The target is the ribonuclease P protein component from Phytoplasma.

Target sequence: MKKKFIIKKDIDISNILKLKKSIGNPFFVLYYSKNKNQTHFKFALSIGKKYGKAYERNLIKRRLRMIIHEFHILIDFKISFVLVIKPKAKNLTFQQIKEDFFILLKKSNLII

Starting antibody Fv, numbered sequentially along each chain: VH: DVQLQESGPGLVKPSQSLSLTCTVTGYSSTTVVEFNWIRQFPGNKLEWMGYISTFEFISYNPSLKSRISITRDTSKNQFFLQLNSVTTEDTATYYCAIRMRQLFYWGQGTLVTVSA VL: DIVLTQSPTIMSVSPGEKVTLTCSASSSVLSFFLYWYQQKPGSSPKVWIYSASKLISGVPARFSGSGSGTSYSLTISSMEAEDAASYFCLQTDSLPLTFGGGTKLELK

Here is the predicted structure of the unmutated complex.
């Protein structure tokens, strides 16, 4: 996943969270916004230390980046989203993470 | 309507590179498009070779990763396949295809024979 | 890689009979990403069913698709001569994209 798709500035992440346009479940919360001037989608993964050790946090982030790459054809160019990863997500298999994330994308109308 | 046309040589010698062009018209520039190469071997087995997307995301079949390159020229509505170091096992009908939303649109295919 | 298995490789069916073609996946596939293709000799593959169960516009109503997880099927309620073709499943859930080996459906 190229770095240009990752939201880097904390202020940009914070602004998305402040809009309170979100959908969640026991594993993830998806926050999102639209920017009509955007030429490709952007995202950030947010995870707290309560999730687990550093290598565990890096593992789920890597898996989610793979999933986002696999689903990128479905994601609107003008969307920026922040996916908050909850501690319960540690118990999910890769396929369960993919299925749960897909359901969130569908429910949020971010899929074309 | 979406139209795709493959072009390139139908005969390539072993150890050389196979190069194909796909010209695509009639698709919307407001959605993500995957520009795929797919081949069908004698005996009808289909193999996805790889794609490049509107975002320039690239993915290749691991079986081809060291030999394959897919590129685009957006100004000419074209995308390209290069397959290096071909053998007779690369003889197949080569299709270009795009995926837009959930639907695939295929070209008519071009037979490429690898023979000494 | 997700392996899609279609058996048998050839199926002969009389006019008017019900046909069921199967596609088994080596691991779970989201049905949203499961496709069926029809291919006649000399032609490119055509998308026939998408999202496991949704018919492409123009596909006769006698066709249907079903399944989830690792087991998917395409059904023809009453075989017609024009349905004789090869049918392939495709998954786009996981990279690399993979096709089934196909079933050639013949009219007896």
């Amino acid at each position: 996943m190229k770095k240009k798709f990752i939201i880097k500035k904390d202020i940009d992440i914070s602004n998305i969270l402040k809009l309170k346009k979100s959908i969640g479940n026991p594993f993830f919360v998806l926050y999102y916004s639209k920017n009509k001037n955007q030429t490709h989608f952007k995202f950030a993964l947010s995870i707290g230390k309560k999730y687990g050790k550093a290598y565990e946090r890096n593992l789920i982030k890597r898996r989610l980046r793979m999933i986002i790459h696999e689903f990128h054809i479905l994601i609107d160019f003008k969307i920026s989203f922040v996916l908050v990863i909850k501690p319960k997500a540690k118990n999910l298999t890769f396929q369960q993470i993919k299925e749960d994330f897909f359901i969130l994308l569908k429910k949020s109308n971010l899929i074309i | 309507d979406v139209q795709l046309q493959e072009s390139g040589p139908g005969l390539v010698k072993p150890s050389q590179s196979l190069s194909l062009t796909c010209t695509v018209t009639g698709y919307s520039s407001t959605t993500v498009v995957e520009f795929n190469w797919i081949r069908q071997f004698p005996g009808n087995k289909l193999e996805w070779m790889g794609y490049i997307s509107t975002f320039e995301f690239i993915s290749y079949n691991p079986s081809l990763k060291s030999r394959i390159s897919i590129t685009r020229d957006t100004s000419k509505n074209q995308f390209f396949l290069q397959l290096n170091s071909v053998t007779t096992e690369d003889t197949a009908t080569y299709y270009c295809a795009i995926r837009m939303r959930q639907l695939f649109y295929w070209g008519q295919g071009t037979l490429v024979t690898v023979s000494a | 890689d997700i392996v899609l298995t279609q058996s048998p490789t050839i199926m002969s069916v009389s006019p008017g009979e019900k046909v069921t073609l199967t596609c088994s996946a080596s691991s779970s596939v989201l049905s949203f990403f499961l496709y069926w293709y029809q291919q006649k000799p000399g032609s490119s593959p055509k998308v026939w069913i998408y999202s496991a169960s949704k018919l492409i516009s123009g596909v006769p109503a006698r066709f249907s698709g079903s399944g989830s997880g690792t087991s998917y099927s395409l059904t023809i309620s009453s075989m017609e001569a024009e349905d004789a073709a090869s049918y392939f499943c495709l998954q786009t859930d996981s990279l690399p994209l993979t096709f089934g080996g196909g079933t050639k459906l013949e009219l007896k």

All structures and binding changes here are computed predictions, not laboratory observations.

## Trial 1: Heavy 32 and light 95

Can heavy Val32 to Phe, together with light Leu95 to Tyr, be regarded as beneficial?

Result: No, the pair is predicted to be detrimental. Heavy Val32, in CDR-H1, rests against target Ile73 and Phe77, while light Leu95, in CDR-L3, grazes target Glu70. The variant cannot be placed reliably on the target. Crowding by the larger rings is plausible, but neither change can be blamed alone.

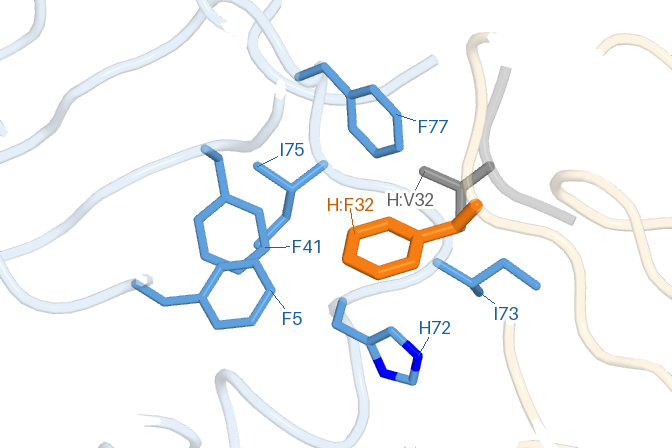
Heavy Val32 to Phe, with the old side chain gray, the new one orange, and target residues, including Ile73 and Phe77, blue. Dashes in these pictures mark polar contacts in a single prediction; the description keeps to bonds found in a majority of the models.

## Trial 2: Heavy 32

Does heavy Val32 to Trp make a better binder?

Result: No, a far worse one is predicted, with no dependable bound structure. Valine's compact side chain fits against target Ile73 and Phe77, where tryptophan's double ring probably needs more room than it gets.

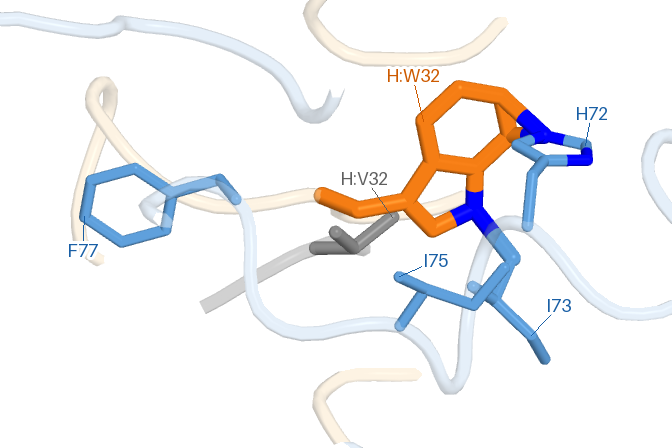
Heavy Val32 to Trp, with target His72, Ile73, Ile75 and Phe77.

## Trial 3: Heavy 55

How does binding shift, if at all, with heavy Phe55 to Tyr?

Result: Predicted binding shifts upward, and this variant becomes the incumbent, the design that further changes build on. The CDR-H2 ring keeps its contacts with target Phe5, His40, Phe41 and Phe77. It also reaches target His72 and hydrogen-bonds to the backbone of target Ile75. Tyrosine's hydroxyl seems to add a polar attachment without sacrificing aromatic packing.

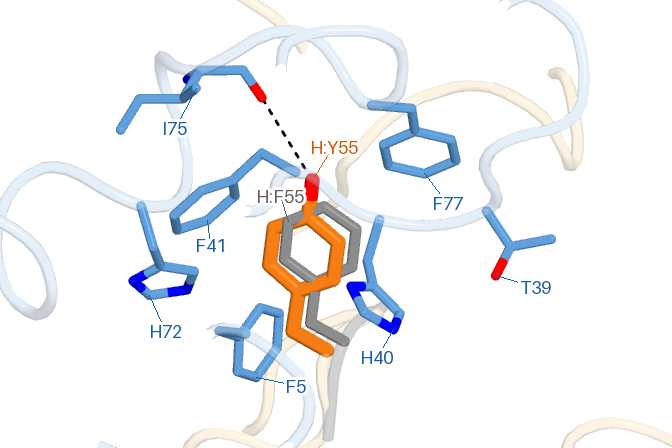
Heavy Phe55 to Tyr, with target Phe5, His40, Phe41, His72, Ile75 and Phe77.

## Trial 4: Heavy 32

With heavy Tyr55 in place, is heavy Val32 to Trp beneficial?

Result: No, it is predicted to be strongly detrimental. The incumbent's valine touches target Ile73, Phe77 and Ile112, whereas the tryptophan variant again has no convincing placement. The nearby tyrosine apparently does nothing to accommodate the bulk.

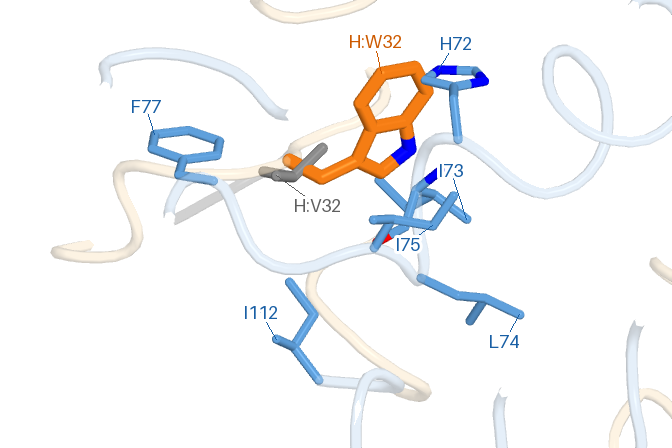
Heavy Val32 to Trp, overlaid on the earlier design's pose, with target Ile73, Phe77 and Ile112.

## Trial 5: Heavy 34

Does heavy Glu34 to Gln improve the binder?

Result: No, it is predicted to be about the same, so glutamate stays. Both side chains lie against target Ile73 from CDR-H1, and heavy Arg99 joins that contact in the variant. Their shapes are similar, which suggests the negative charge matters little here.

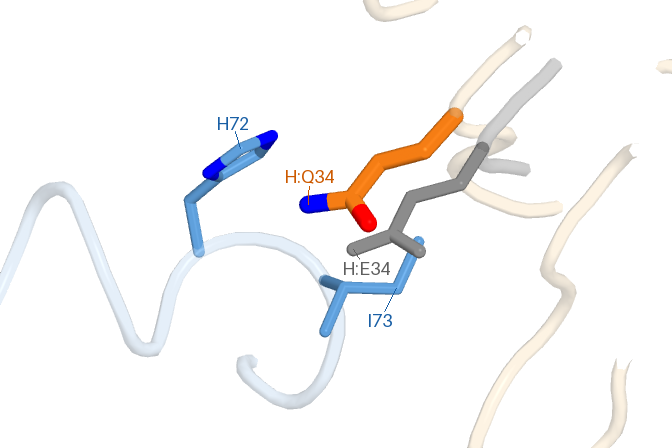
Heavy Glu34 to Gln, with target His72 and Ile73.

## Trial 6: Heavy 57

Which way, if any, does binding move with heavy Phe57 to Glu?

Result: Predicted binding moves downward. The CDR-H2 phenylalanine covers target Met1, Phe5, His69 and His72. Glutamate reaches target Lys2 but gives up Met1 and His69, and heavy Ser53 loses its packing against target His72. An opposite charge nearby apparently cannot make up for the ring's broad nonpolar surface.

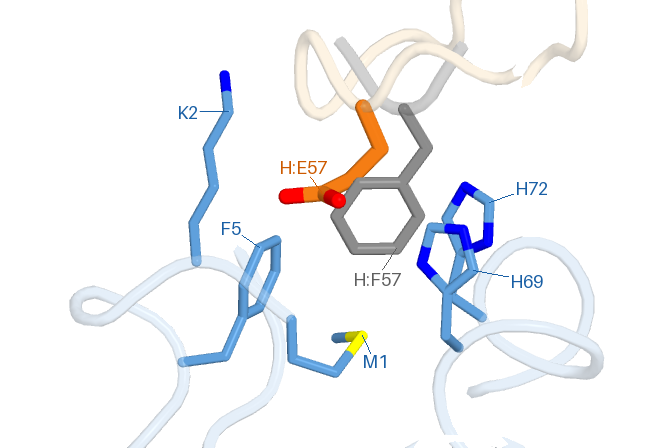
Heavy Phe57 to Glu, with target Met1, Lys2, Phe5, His69 and His72.

## Trial 7: Heavy 55

Can heavy Tyr55 to Glu be considered helpful for engaging the target?

Result: No, it is predicted to be very harmful. Glutamate forms a salt bridge with target Lys4 and still touches Phe5, but loses target His40, Phe41, His72 and Phe77 and the hydrogen bond to Ile75. Heavy Val32 also parts from target Phe77. A charge pair looks like poor compensation for leaving this aromatic patch.

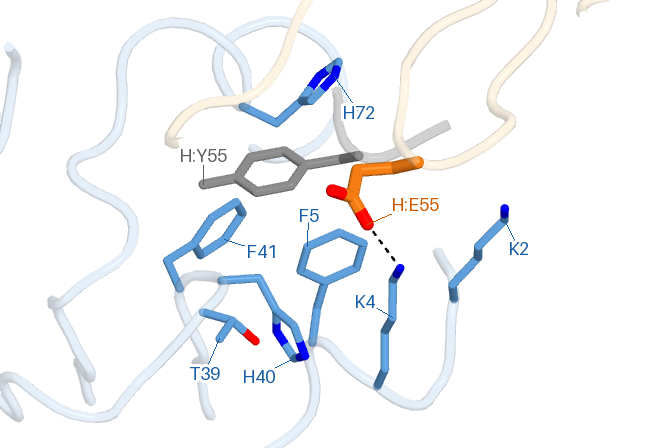
Heavy Tyr55 to Glu, with target Lys4, Phe5, His40, Phe41 and His72.

## Trial 8: Light 29 and 97

Do light Val29 to Ile and light Leu97 to Tyr make a better binder?

Result: Yes, they are predicted to, and both enter the incumbent. In CDR-L1, isoleucine brushes target Gln95, where valine had no lasting contact. In CDR-L3, neither residue at light 97 steadily touches the target. Heavy Val32 and Tyr55 even lose target Phe77. These contacts do not explain the gain, and neither change can take sole credit.

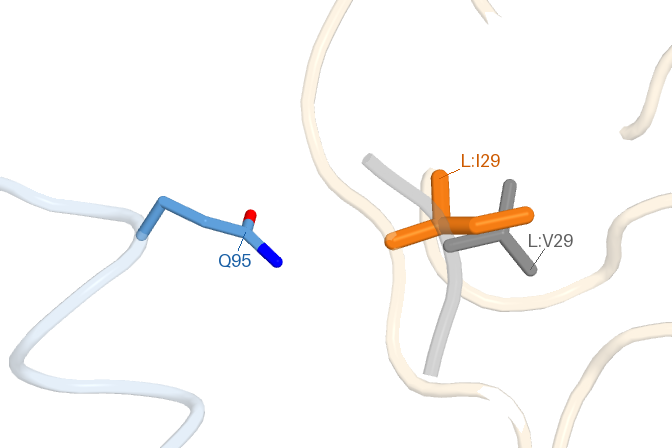
Light Val29 to Ile, with target Gln95.

## Trial 9: Light 56

How does binding respond to light Ile56 to Ala?

Result: Predicted binding hardly shifts, and the incumbent stands. This CDR-L2 position has no persistent target contact before or after, so trimming it presumably removes nothing the interface needs.

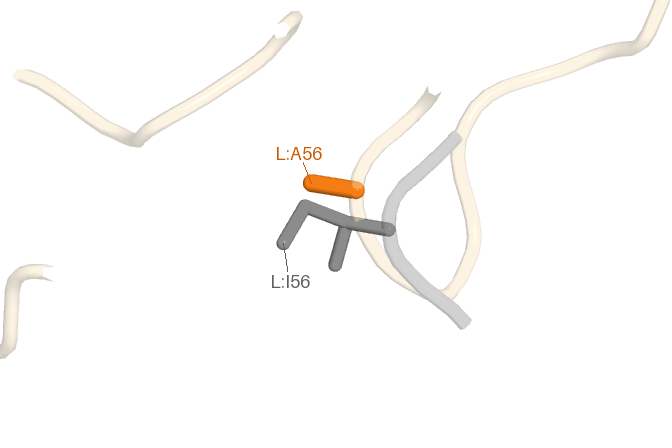
Light Ile56 to Ala, with no target residue close enough to draw.

## Trial 10: Heavy 31

Is heavy Thr31 to Ser beneficial?

Result: No, it is predicted to be inconsequential, and threonine stays. This CDR-H1 residue only skims target Phe77 and Ile112. Serine, a methyl group smaller, loses those faint contacts, which seem to contribute little.

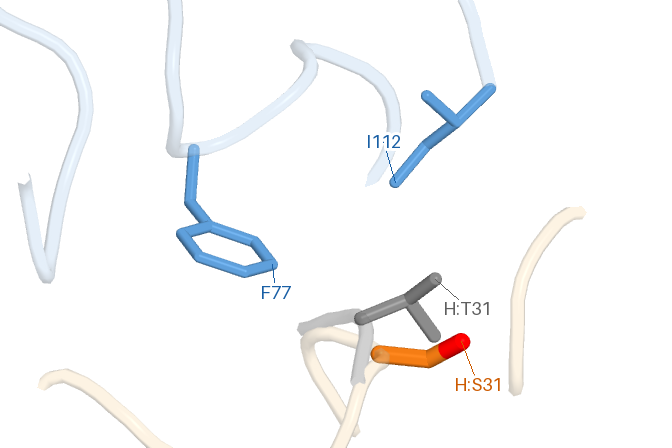
Heavy Thr31 to Ser, with target Phe77 and Ile112.

## Trial 11: Heavy 57

Does heavy Phe57 to Leu make a better binder?

Result: No, the prediction is much the same, so phenylalanine remains. Leucine preserves the contacts with target Met1, Phe5, His69 and His72 and adds target Lys2, with which heavy Glu56 gains a backbone hydrogen bond. A sizeable hydrophobic side chain appears sufficient, even without a ring.

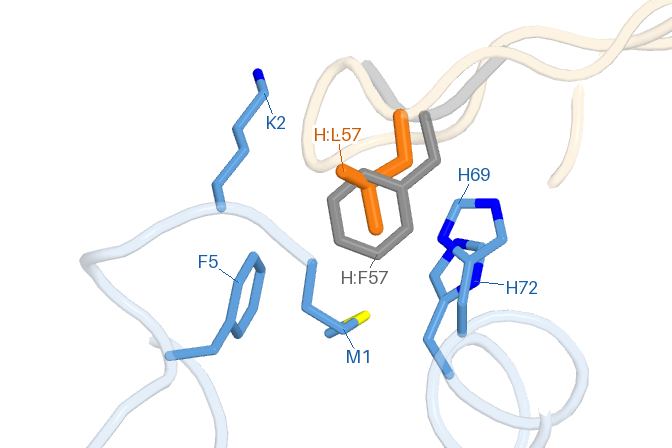
Heavy Phe57 to Leu, with target Met1, Lys2, Phe5, His69 and His72.

## Trial 12: Heavy 32 and 55

How does binding shift with heavy Val32 to Tyr plus heavy Tyr55 to Trp?

Result: Predicted binding shifts sharply downward. Heavy Tyr32 keeps target Ile73 and both touches and hydrogen-bonds to target His72. Heavy Trp55 retains the aromatic patch, adds target Phe77 and, like heavy Glu56, makes a backbone hydrogen bond with target Lys2.

However, heavy Tyr51 and Ser53 lose their hold on target His72, including the serine's hydrogen bond. The larger rings may disrupt an arrangement worth more than the new contacts, though their separate effects are unknown.

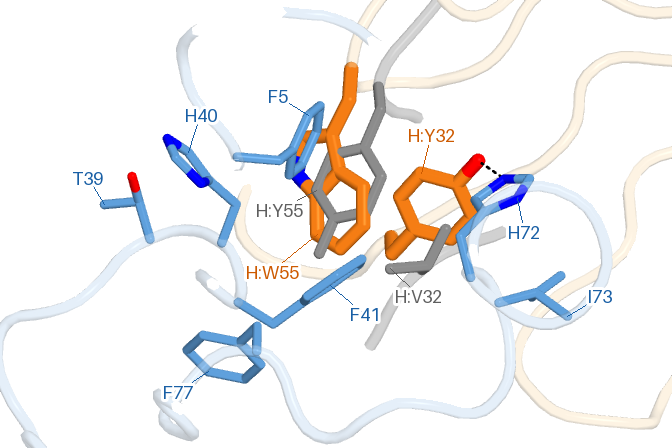
Heavy Val32 to Tyr and Tyr55 to Trp, with target Phe5, His40, Phe41, His72, Ile73 and Phe77.

## Trial 13: Heavy 53 and light 29

Can heavy Ser53 to Tyr with light Ile29 to Glu be regarded as beneficial?

Result: No, the pair is predicted to be severely detrimental, and its bound position is uncertain. In the incumbent, heavy Ser53 of CDR-H2 nestles against target His72 and hydrogen-bonds to it, while light Ile29 just reaches target Gln95. Tyrosine may be too large for the serine's space, but the new charge could also contribute.

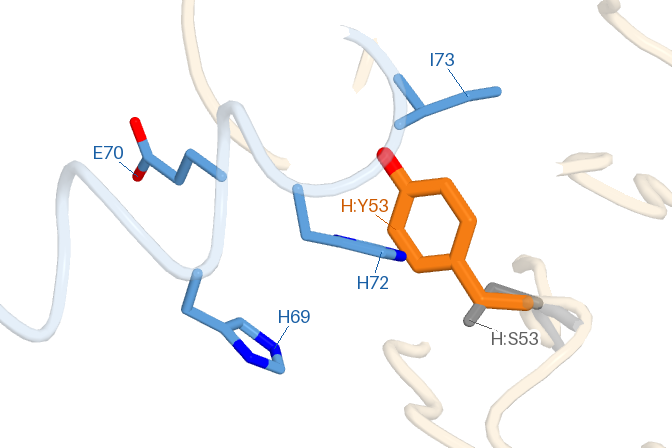
Heavy Ser53 to Tyr, overlaid on the earlier design's pose, with target His69, Glu70, His72 and Ile73.

## Trial 14: Light 56

Does light Ile56 to Val improve the binder?

Result: No, predicted binding is essentially unchanged, and isoleucine stays. Neither residue steadily meets the target, as with alanine earlier. Elsewhere, heavy Tyr55 regains target Phe77 without evident benefit.

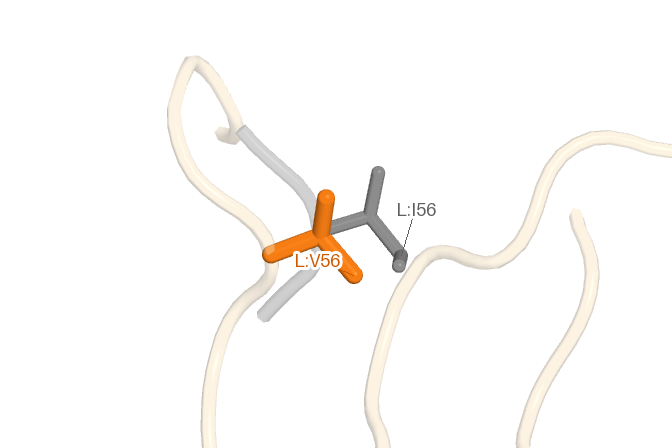
Light Ile56 to Val, with no target residue close enough to draw.

## Trial 15: Heavy 57

What happens to binding with heavy Phe57 to Gly?

Result: Predicted binding falls steeply. With no side chain, the position lets go of target Met1, Phe5, His69 and His72. Heavy Tyr51 and Ser53 also lose target His72, and new contacts from heavy Val32 and Tyr55 do not compensate. The ring may support its neighbors as well as cover the target, and glycine may loosen the loop.

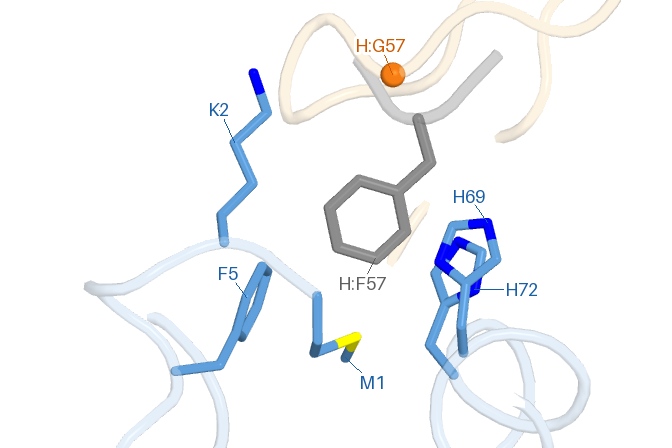
Heavy Phe57 to Gly, with target Met1, Lys2, Phe5, His69 and His72.

## Trial 16: Heavy 30

Is heavy Thr30 to Lys helpful for engaging the target?

Result: No, it is predicted to make little difference and is not kept. Either residue merely grazes target Phe77 from CDR-H1, and lysine's added length and charge find no steady partner.

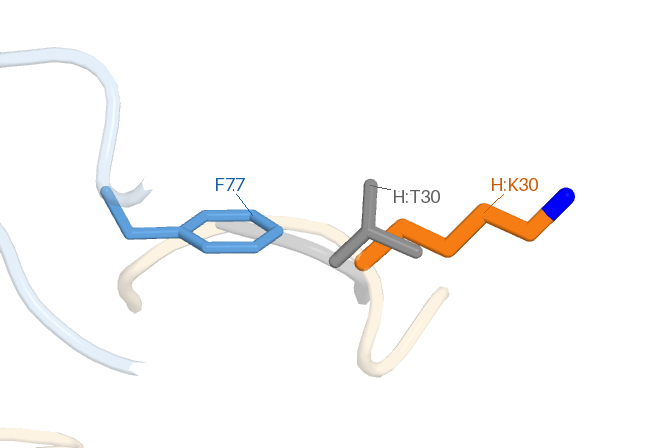
Heavy Thr30 to Lys, with target Phe77.

## Trial 17: Light 93

Does light Asp93 to Phe make a better binder?

Result: Yes, it is predicted to, and the change is kept. The CDR-L3 aspartate forms a salt bridge and a backbone hydrogen bond with target Lys98. Phenylalanine gives up the salt bridge, keeps the backbone bond, and lies against target Phe71, Gln95, Lys98 and Glu99. Long polar side chains have carbon-rich stems, and together with target Phe71 these likely offer a ring more than the charge pair was worth.

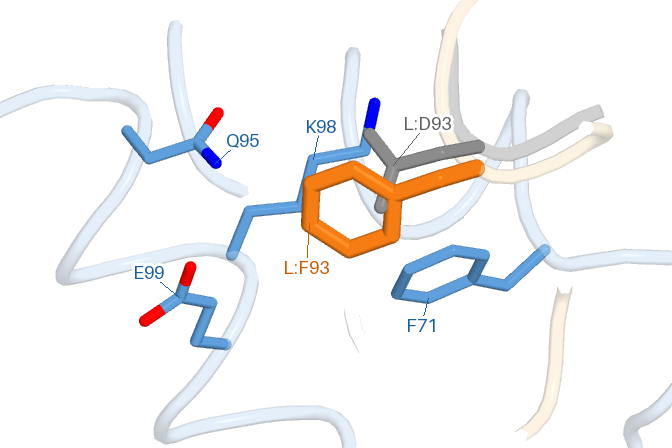
Light Asp93 to Phe, with target Phe71, Gln95, Lys98 and Glu99.

## The resulting design

The best design overall carries heavy Phe55 to Tyr, light Val29 to Ile, light Leu97 to Tyr and light Asp93 to Phe. It is predicted to be a far better binder than the start, with a confidently modelled interface.

Final sequence: VH: DVQLQESGPGLVKPSQSLSLTCTVTGYSSTTVVEFNWIRQFPGNKLEWMGYISTYEFISYNPSLKSRISITRDTSKNQFFLQLNSVTTEDTATYYCAIRMRQLFYWGQGTLVTVSA VL: DIVLTQSPTIMSVSPGEKVTLTCSASSSILSFFLYWYQQKPGSSPKVWIYSASKLISGVPARFSGSGSGTSYSLTISSMEAEDAASYFCLQTFSLPYTFGGGTKLELK

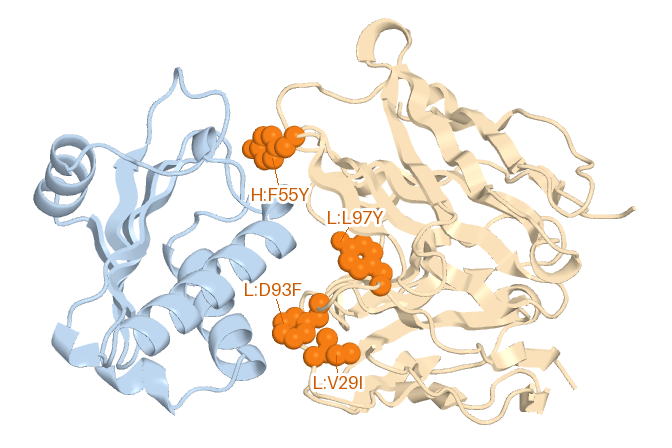
The whole final complex, with the target pale blue, the binder pale orange, and side chains that differ from the start as orange spheres.

## What this target wants

The predictions favor broad packing around the target's His72 helix and its aromatic neighbors. At heavy 55, tyrosine does best among the residues tried, facing target Phe5, His40, Phe41 and His72, although its hydrogen bond to target Ile75 is absent from the final model. Heavy 57 suits phenylalanine or leucine. Compact residues look safest at heavy 32, where valine meets target Ile73 and Phe77, and at heavy 53, where serine bonds to target His72, though that serine is only ever changed as part of a pair.

On the light chain, the predictions prefer phenylalanine to aspartate at position 93, and favor Ile29 with Tyr97 for unclear reasons. Light Leu30, Phe32 and Phe33, never varied, together cover a hydrophobic patch formed by target Phe71, Leu74 and Phe102.

The changes tried at heavy 30, 31 and 34 and light 56 matter little. The predictions argue against large aromatics at heavy 32, glutamate at heavy 55 or 57, glycine at heavy 57, and changes that pull heavy Tyr51 and Ser53 away from target His72.